# Mutating a minibinder against a Luteitalea AraC/XylS-type protein

The target is an AraC/XylS-type helix-turn-helix protein from an unclassified Luteitalea, possibly a single domain of it. Its binding site combines short helices with loops that expose backbone groups.

Target sequence: MEAAVRQAATFVEANAEQPMSVDDIASACGLHVRTLYRNFNSEFRLSPKRYLRRCRLDRIRADLLVARPGLTVTTVAIRHGVTHLGRFAREYAAAFGEPPSATLRRAREAIGAPGAALAPTLPSGQ

Starting binder: GGSLNDAAKKLLKHLKEFYKKYGGKSPDAYFAVILMKEDFDSLVEQAKKAPDSVKEEFKESFKELKKAIKKYMKDFEEEEEEDD

Co-folded model of the target and the binder:
């Protein structure tokens, strides 16, 4: 059961940006849907669909922390399959303790004044 | 450079497409526009720190984006004008 739940979680993570039903997850891992729910709840305290949305939130946060110039929360969220931006913002804040705009702002400020030699001191001419 | 101007253009495109789809009347539309306004404010802050050539390029997109955000925010302000 632990190995099957881990396989299911890996499948969800690998396909997080694609539309996915609970049936798809169960089929990919050879589990009955009810068994999948029980094992996911036991292991992660989340339904399979909430686990999927959490994977998306984690990936969005990872992109925001890279804070590439011109990156926006809206564009990153849409790229990762978010269709309900209001729900996304609430779930993000619940998961990470801050709104996604705050994550991006903090990451950008840290990059703008890092101690690393490559990025912050390069002449604009190169 | 071009990344700020490109980001402003993409944000404007998303804002227009979102507003066309929802017409400014759904709760999700309201929160989406607020999120996009936060993105706009972030781009403005980045532009303040950018080289002059980037600032000049961004100014053209800034005017269009600011105008669109103001227009769409007014639709929701009419629904939420009452103070607590």
């Amino acid at each position: 059961m632990e190995a099957a739940v881990r396989q299911a979680a890996t499948f969800v993570e690998a396909n997080a940006e694609q539309p996915m039903s609970v049936d798809d997850i169960a089929s990919a891992c050879g589990l009955h849907v009810r068994t999948l729910y029980r094992n996911f709840n036991s292991e992660f305290r989340l339904s399979p669909k909430r686990y999927l949305r959490r994977c998306r939130l984690d990936r969005i946060r990872a992109d925001l922390l890279v804070a590439r110039p011109g990156l926006t929360v809206t564009t990153v969220a849409i790229r990762h399959g978010v269709t309900h931006l209001g729900r996304f913002a609430r779930e993000y804040a619940a998961a990470f303790g801050e709104p996604p705009s705050a994550t991006l702002r903090r990451a950008r400020e840290a990059i703008g004044a890092p101690g690393a030699a490559l990025a912050p001191t390069l002449p604009s001419g190169q | 450079g071009g990344s700020l101007n490109d980001a402003a253009k993409k944000l404007l495109k998303h804002l227009k497409e979102f507003y066309k789809k929802y017409g400014g009347k759904s709760p999700d539309a309201y929160f989406a526009v607020i999120l996009m306004k936060e993105d706009f404010d972030s781009l403005v802050e980045q532009a303040k720190k950018a080289p002059d050539s980037v600032k000049e390029e961004f100014k053209e997109s800034f005017k269009e984006l600011k105008k669109a955000i103001k227009k769409y925010m007014k639709d929701f302000e009419e629904e939420e004008e009452e103070d607590d």

All structures and changes in binding here come from calculation, not experiment.

The binder initially lays helix 2 across target Gly70 to Thr74 and His84 to Phe88, with support from helix 1. Each candidate mutates the template, meaning the best binder so far.

## 1. D39N/L43I

Binder Asp39 hydrogen-bonds to the backbone of target Val73 and Thr74 and to the Thr74 side chain, while Leu43 rests on target Gly70 and Thr72. Predicted affinity falls sharply, and no reliable pose emerges. Asparagine may be a poorer partner for backbone NH groups than a carboxylate, though neither mutation is tested alone.

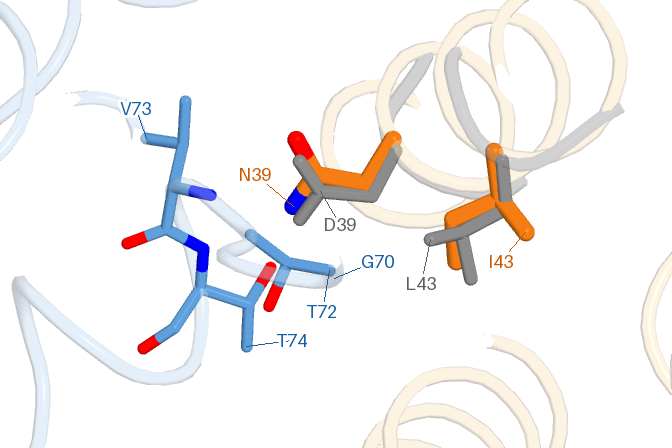
D39N/L43I overlaid on the template pose, with old side chains gray, new ones orange, and target Gly70, Thr72, Val73 and Thr74 blue. In every panel, a dashed line is a polar contact in that particular model; the text follows the consensus of the predictions, so the two can differ.

## 2. F31L/L35F/L43E/E45V

Binder Phe31 touches target Gly86, Leu35 meets target Val73 and Phe88, and Leu43 covers target Gly70 and Thr72; Glu45 has no lasting partner. The calculation strongly disfavors the set and cannot place the binder with confidence. Crowding at position 35 is one possible cause.

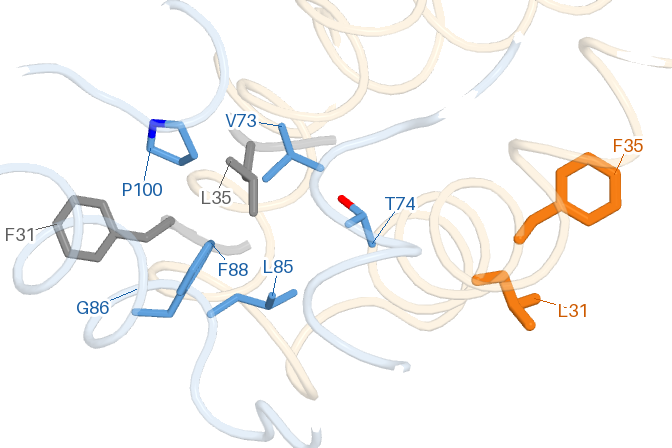
L35F and F31L overlaid on the template pose near target Val73, Gly86 and Phe88.

## 3. F31D

Binder Phe31 lies against target Gly86. With aspartate, predicted affinity rises. Asp31 keeps that contact and adds a salt bridge to target Arg90, which probably outweighs the loss of binder Asp28's hydrogen bond to Gly86. F31D enters the template.

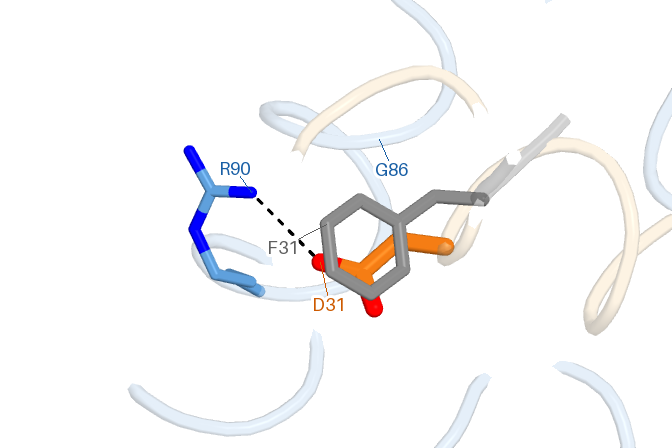
F31D beside target Gly86 and Arg90.

## 4. L4N/L35F/D39E/L43R

Binder Leu4 grazes target Gly70, while Leu35, Asp39 and Leu43 line the target's Gly70 to Thr74 stretch. Predicted affinity is much lower. Glu39 keeps the hydrogen bonds and Arg43 adds one to target Gly70, but Phe35 loses target Phe88, the pose shifts and helix 1 sheds contacts. The three larger side chains may fit poorly together.

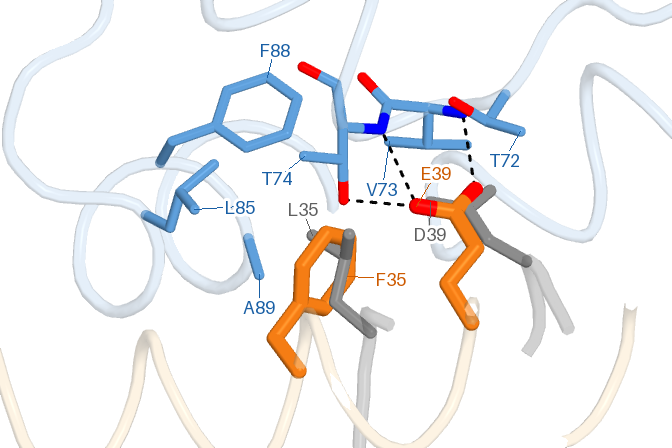
D39E and L35F with target Thr72, Val73, Thr74 and Phe88.

## 5. D28Y

In this template, binder Asp28 forms a salt bridge with target Arg90. Tyrosine is disfavored by the calculation. Its ring lies against target Gly86, Arg87 and Arg90, apparently too little return for the lost charge pair.

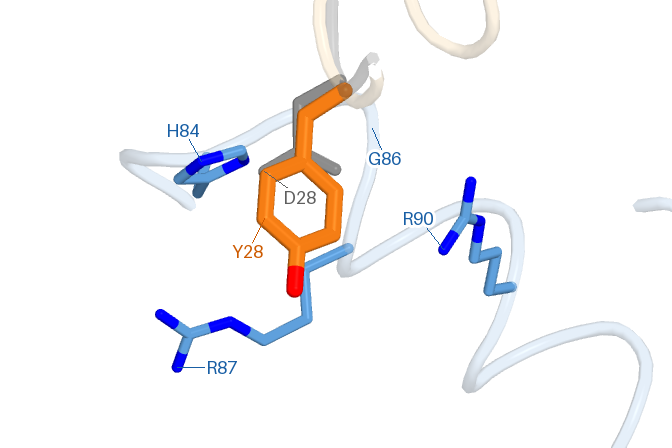
D28Y among target His84, Gly86, Arg87 and Arg90.

## 6. L43Q/V54E

Binder Leu43 contacts target Gly70 and Thr72; Val54 has no consistent contact. Predicted affinity is higher, and both mutations carry forward. Gln43 adds a hydrogen bond to the target Gly70 backbone, and Glu54, on helix 3, reaches target Pro69.

The pose shifts: helix 1 loses contacts, while binder Asp28 bonds to the backbone of target Gly86 and Arg87. Better backbone pairing may explain the gain, but neither mutation can be credited separately.

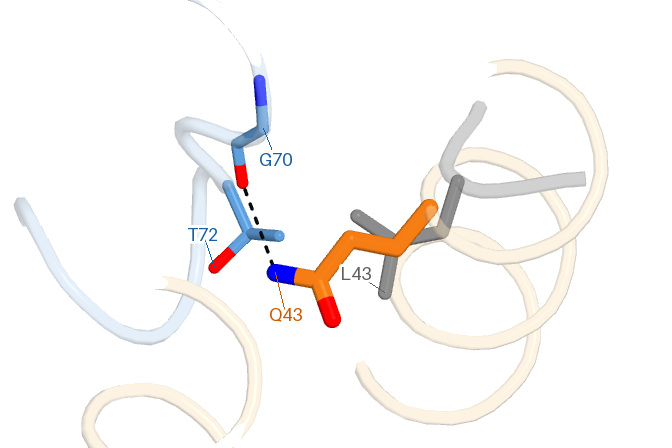
L43Q next to target Gly70 and Thr72.

## 7. E57W

Binder Glu57 leans on target Pro69. Tryptophan sends predicted affinity far lower, leaving no dependable pose. The indole may be too bulky for this edge of the interface.

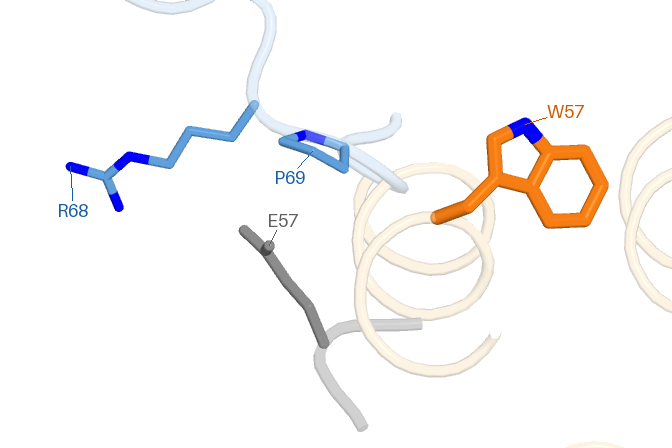
E57W superimposed on the template pose by target Arg68 and Pro69.

## 8. D28E/Q46E

Binder Asp28 bonds to the backbone of target Gly86 and Arg87, and Gln46 bonds to target Arg108. Predicted affinity is essentially unchanged, so the template stays. Glu28 also reaches the target Leu85 backbone, while Glu46 touches Arg108 without the hydrogen bond. Gains and losses elsewhere may cancel.

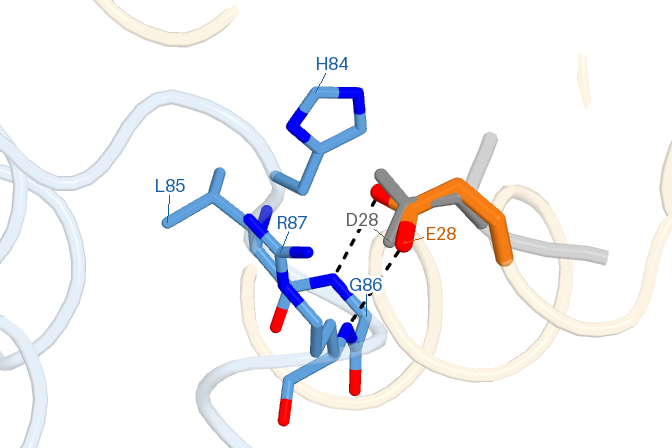
D28E, from the paired mutations, with target His84 to Arg87.

## 9. D28E

Binder Asp28, which touches target His84 besides making its backbone bonds, now changes alone. Predicted affinity holds level, and the template is retained. The longer side chain again bonds to target Leu85, showing that an extra modelled hydrogen bond need not bring a gain.

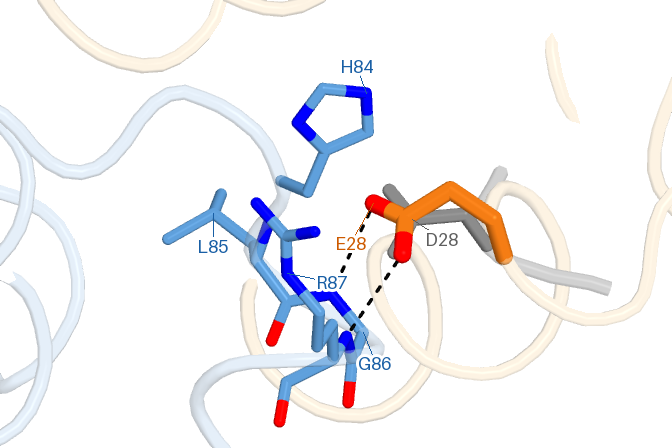
D28E alone with target His84 to Arg87.

## 10. L35I/E57K/F58Y/L65Y

Binder Leu35 touches target Val73, Thr74 and Phe88; Glu57 and Phe58 meet target Pro69; Leu65 covers target Thr72 and Thr74. The calculation shows no clear preference, and the template stands. Ile35 settles against target Val73 and Leu85, the others keep their partners, and Tyr65 adds a hydrogen bond with target Thr75. Largely preserved packing may explain the tolerance.

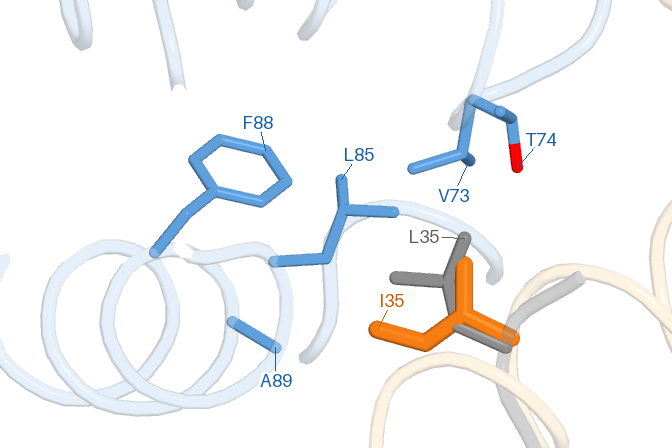
L35I amid target Val73, Leu85 and Phe88.

## 11. Q46T/F58Q/E64N/I69H

Binder Gln46 bonds to target Arg108, Phe58 covers target Pro69 and Gly70, Glu64 pairs with target Arg79, and Ile69 brushes target Thr74. Predicted affinity falls steeply. Thr46 and Gln58 disengage, and Asn64 lacks the salt bridge. Losing polar and aromatic contacts together is the likely cause.

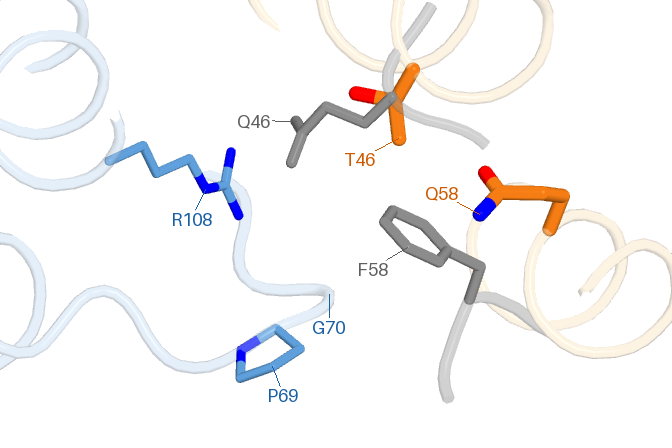
Q46T and F58Q with target Pro69, Gly70 and Arg108.

## 12. L35N

Binder Leu35 sits against target Val73, Thr74 and Phe88. Predicted affinity is lower with asparagine. Asn35 only skims target Thr74 and Ala89, and binder Asp39 loses its hold on target Val73. This largely hydrophobic patch seems to need a nonpolar partner, which may also steady Asp39.

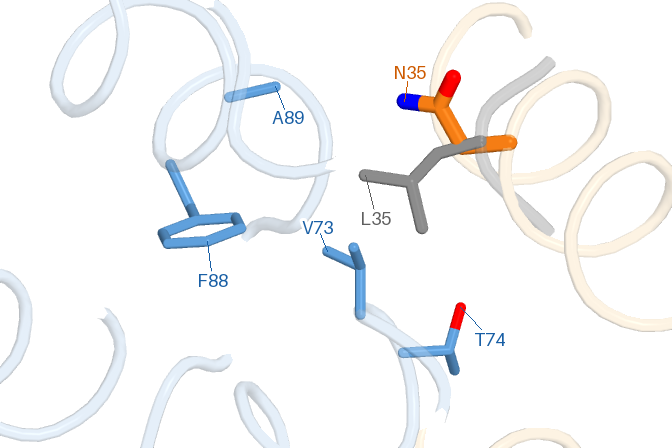
L35N facing target Val73, Thr74, Phe88 and Ala89.

## 13. D28E/I34K/Q46E/E79L

Binder Asp28 bonds to target Gly86 and Arg87, and Gln46 to target Arg108. Binder Ile34 has no stable partner, and binder Glu79 grazes target His84. The calculation favors this candidate, which becomes the template.

Glu28 again reaches target Leu85, while binder Leu79 nestles against target Thr83 and His84 and makes a backbone hydrogen bond with the latter. Since D28E/Q46E was neutral and Lys34 stays clear of the target, E79L is the likeliest contributor, although it is not isolated.

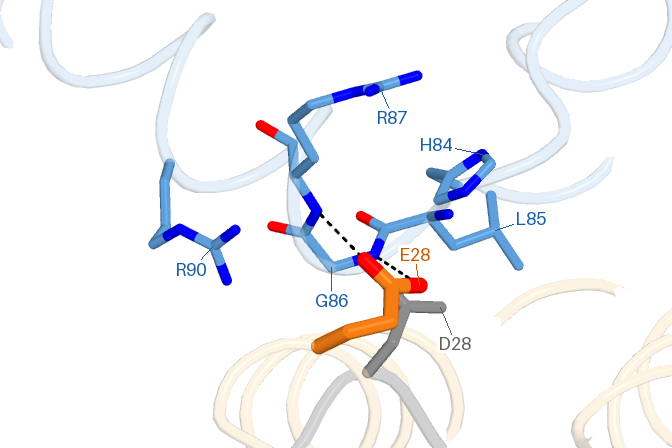
D28E with target His84 to Arg87 and Arg90.

## 14. P27V/E28D/E46L/E82R

Binder Pro27 brushes target Arg90, Glu28 holds the target Leu85 to Arg87 backbone, and Glu46 touches target Arg108; binder Glu82 has no regular partner. Predicted affinity is far lower. In a shifted pose, Asp28 trades the backbone bonds for a salt bridge to Arg90, Leu46 disengages, and binder Gln43 releases target Gly70. These losses probably compound.

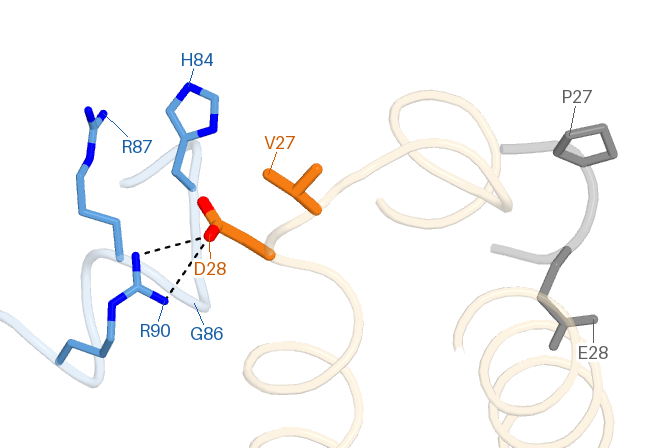
E28D and P27V near target His84, Gly86, Arg87 and Arg90, with the template overlaid on the new pose.

## 15. E28D/D39E/F58M/L65I

Binder Glu28 and Asp39 both grip target backbone, Phe58 covers target Pro69 and Gly70, and Leu65 meets target Thr72, Thr74 and Thr75. The combination is heavily disfavored by the calculation, with no trustworthy pose. Changing the reach of both carboxylates may keep them from engaging together.

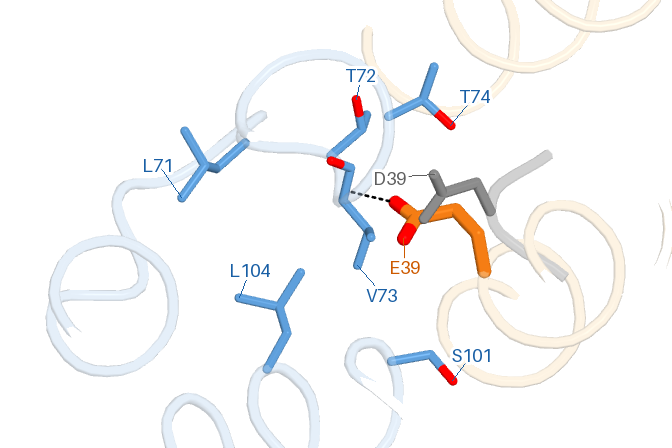
D39E near target Thr72, Val73, Thr74 and Ser101.

## 16. P27Q/E28D/D31E/D39P

Binder Pro27 and Asp31 adjoin target Arg90, while Glu28 and Asp39 make their backbone bonds. Predicted affinity falls a long way, and the binder's placement is uncertain. Proline removes the position 39 carboxylate and may distort helix 2, making it a plausible but unproven cause.

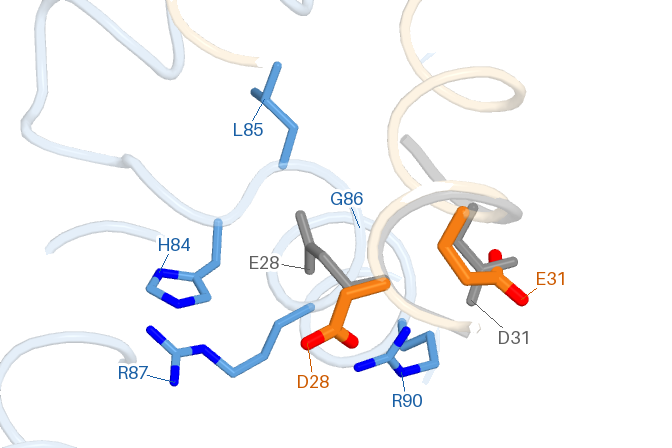
E28D and D31E overlaid on the template pose beside target His84 to Arg87 and Arg90.

## 17. G24A/D31N/E57I/F58Y

Binder Gly24 has no persistent contact, Asp31 pairs with target Arg90, and Glu57 and Phe58 border target Pro69. Predicted affinity ends up much lower. Ile57 and Tyr58 both contact Pro69, but Asn31 loses the salt bridge, and binder Glu28 loses its bonds to target Leu85 and Gly86. The missing charge is the leading suspect, though not tested alone.

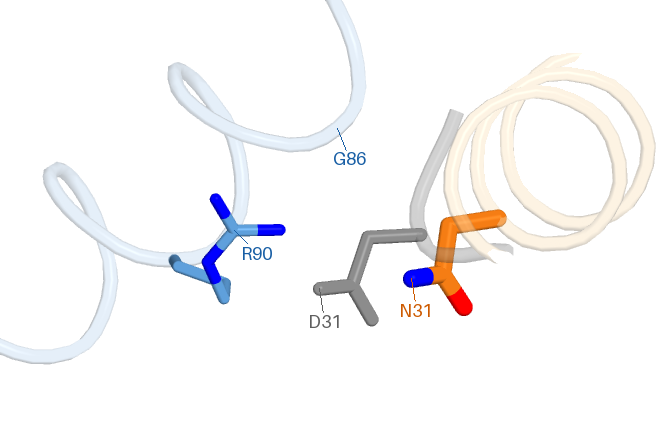
D31N beside target Gly86 and Arg90.

## The resulting design

Candidate 13 is the overall best, carrying D28E/F31D/I34K/L43Q/Q46E/V54E/E79L. Its predicted affinity is far higher than the starting binder's, and its interface is confidently modelled.

Final binder: GGSLNDAAKKLLKHLKEFYKKYGGKSPEAYDAVKLMKEDFDSQVEEAKKAPDSEKEEFKESFKELKKAIKKYMKDFEELEEEDD

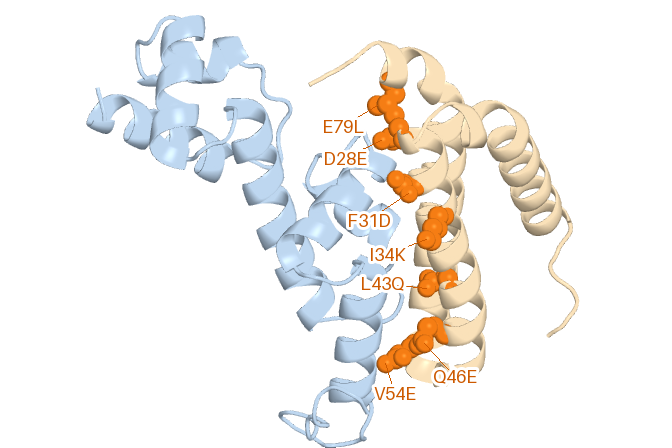
The final complex, with the target pale blue, the binder pale orange and side chains that differ from the start as orange spheres.

## What the target wants

The predictions favor acidic side chains around a nonpolar center on binder helix 2. Asp39 meets the target Val73 and Thr74 backbone, Asp31 pairs with target Arg90, and a carboxylate at 28 meets the backbone around target Gly86. Aspartate and glutamate perform alike at 28 when compared alone. Position 35 suits leucine, or perhaps isoleucine, and Gln43 supplies a hydrogen bond to target Gly70.

On helix 3, the favored design sets Phe58 against target Pro69, Leu65 against the target's threonines and Leu79 against target Thr83 and His84. Binder Glu64 pairs with target Arg79, and the binder's terminal Asp84 with target Arg50 and Arg53.

The predictions argue directly against tyrosine at binder position 28, asparagine at 35 and tryptophan at 57. With less certainty, because these appear only in combinations, they also discourage replacing Asp39, neutralizing Asp31 or putting phenylalanine at 35.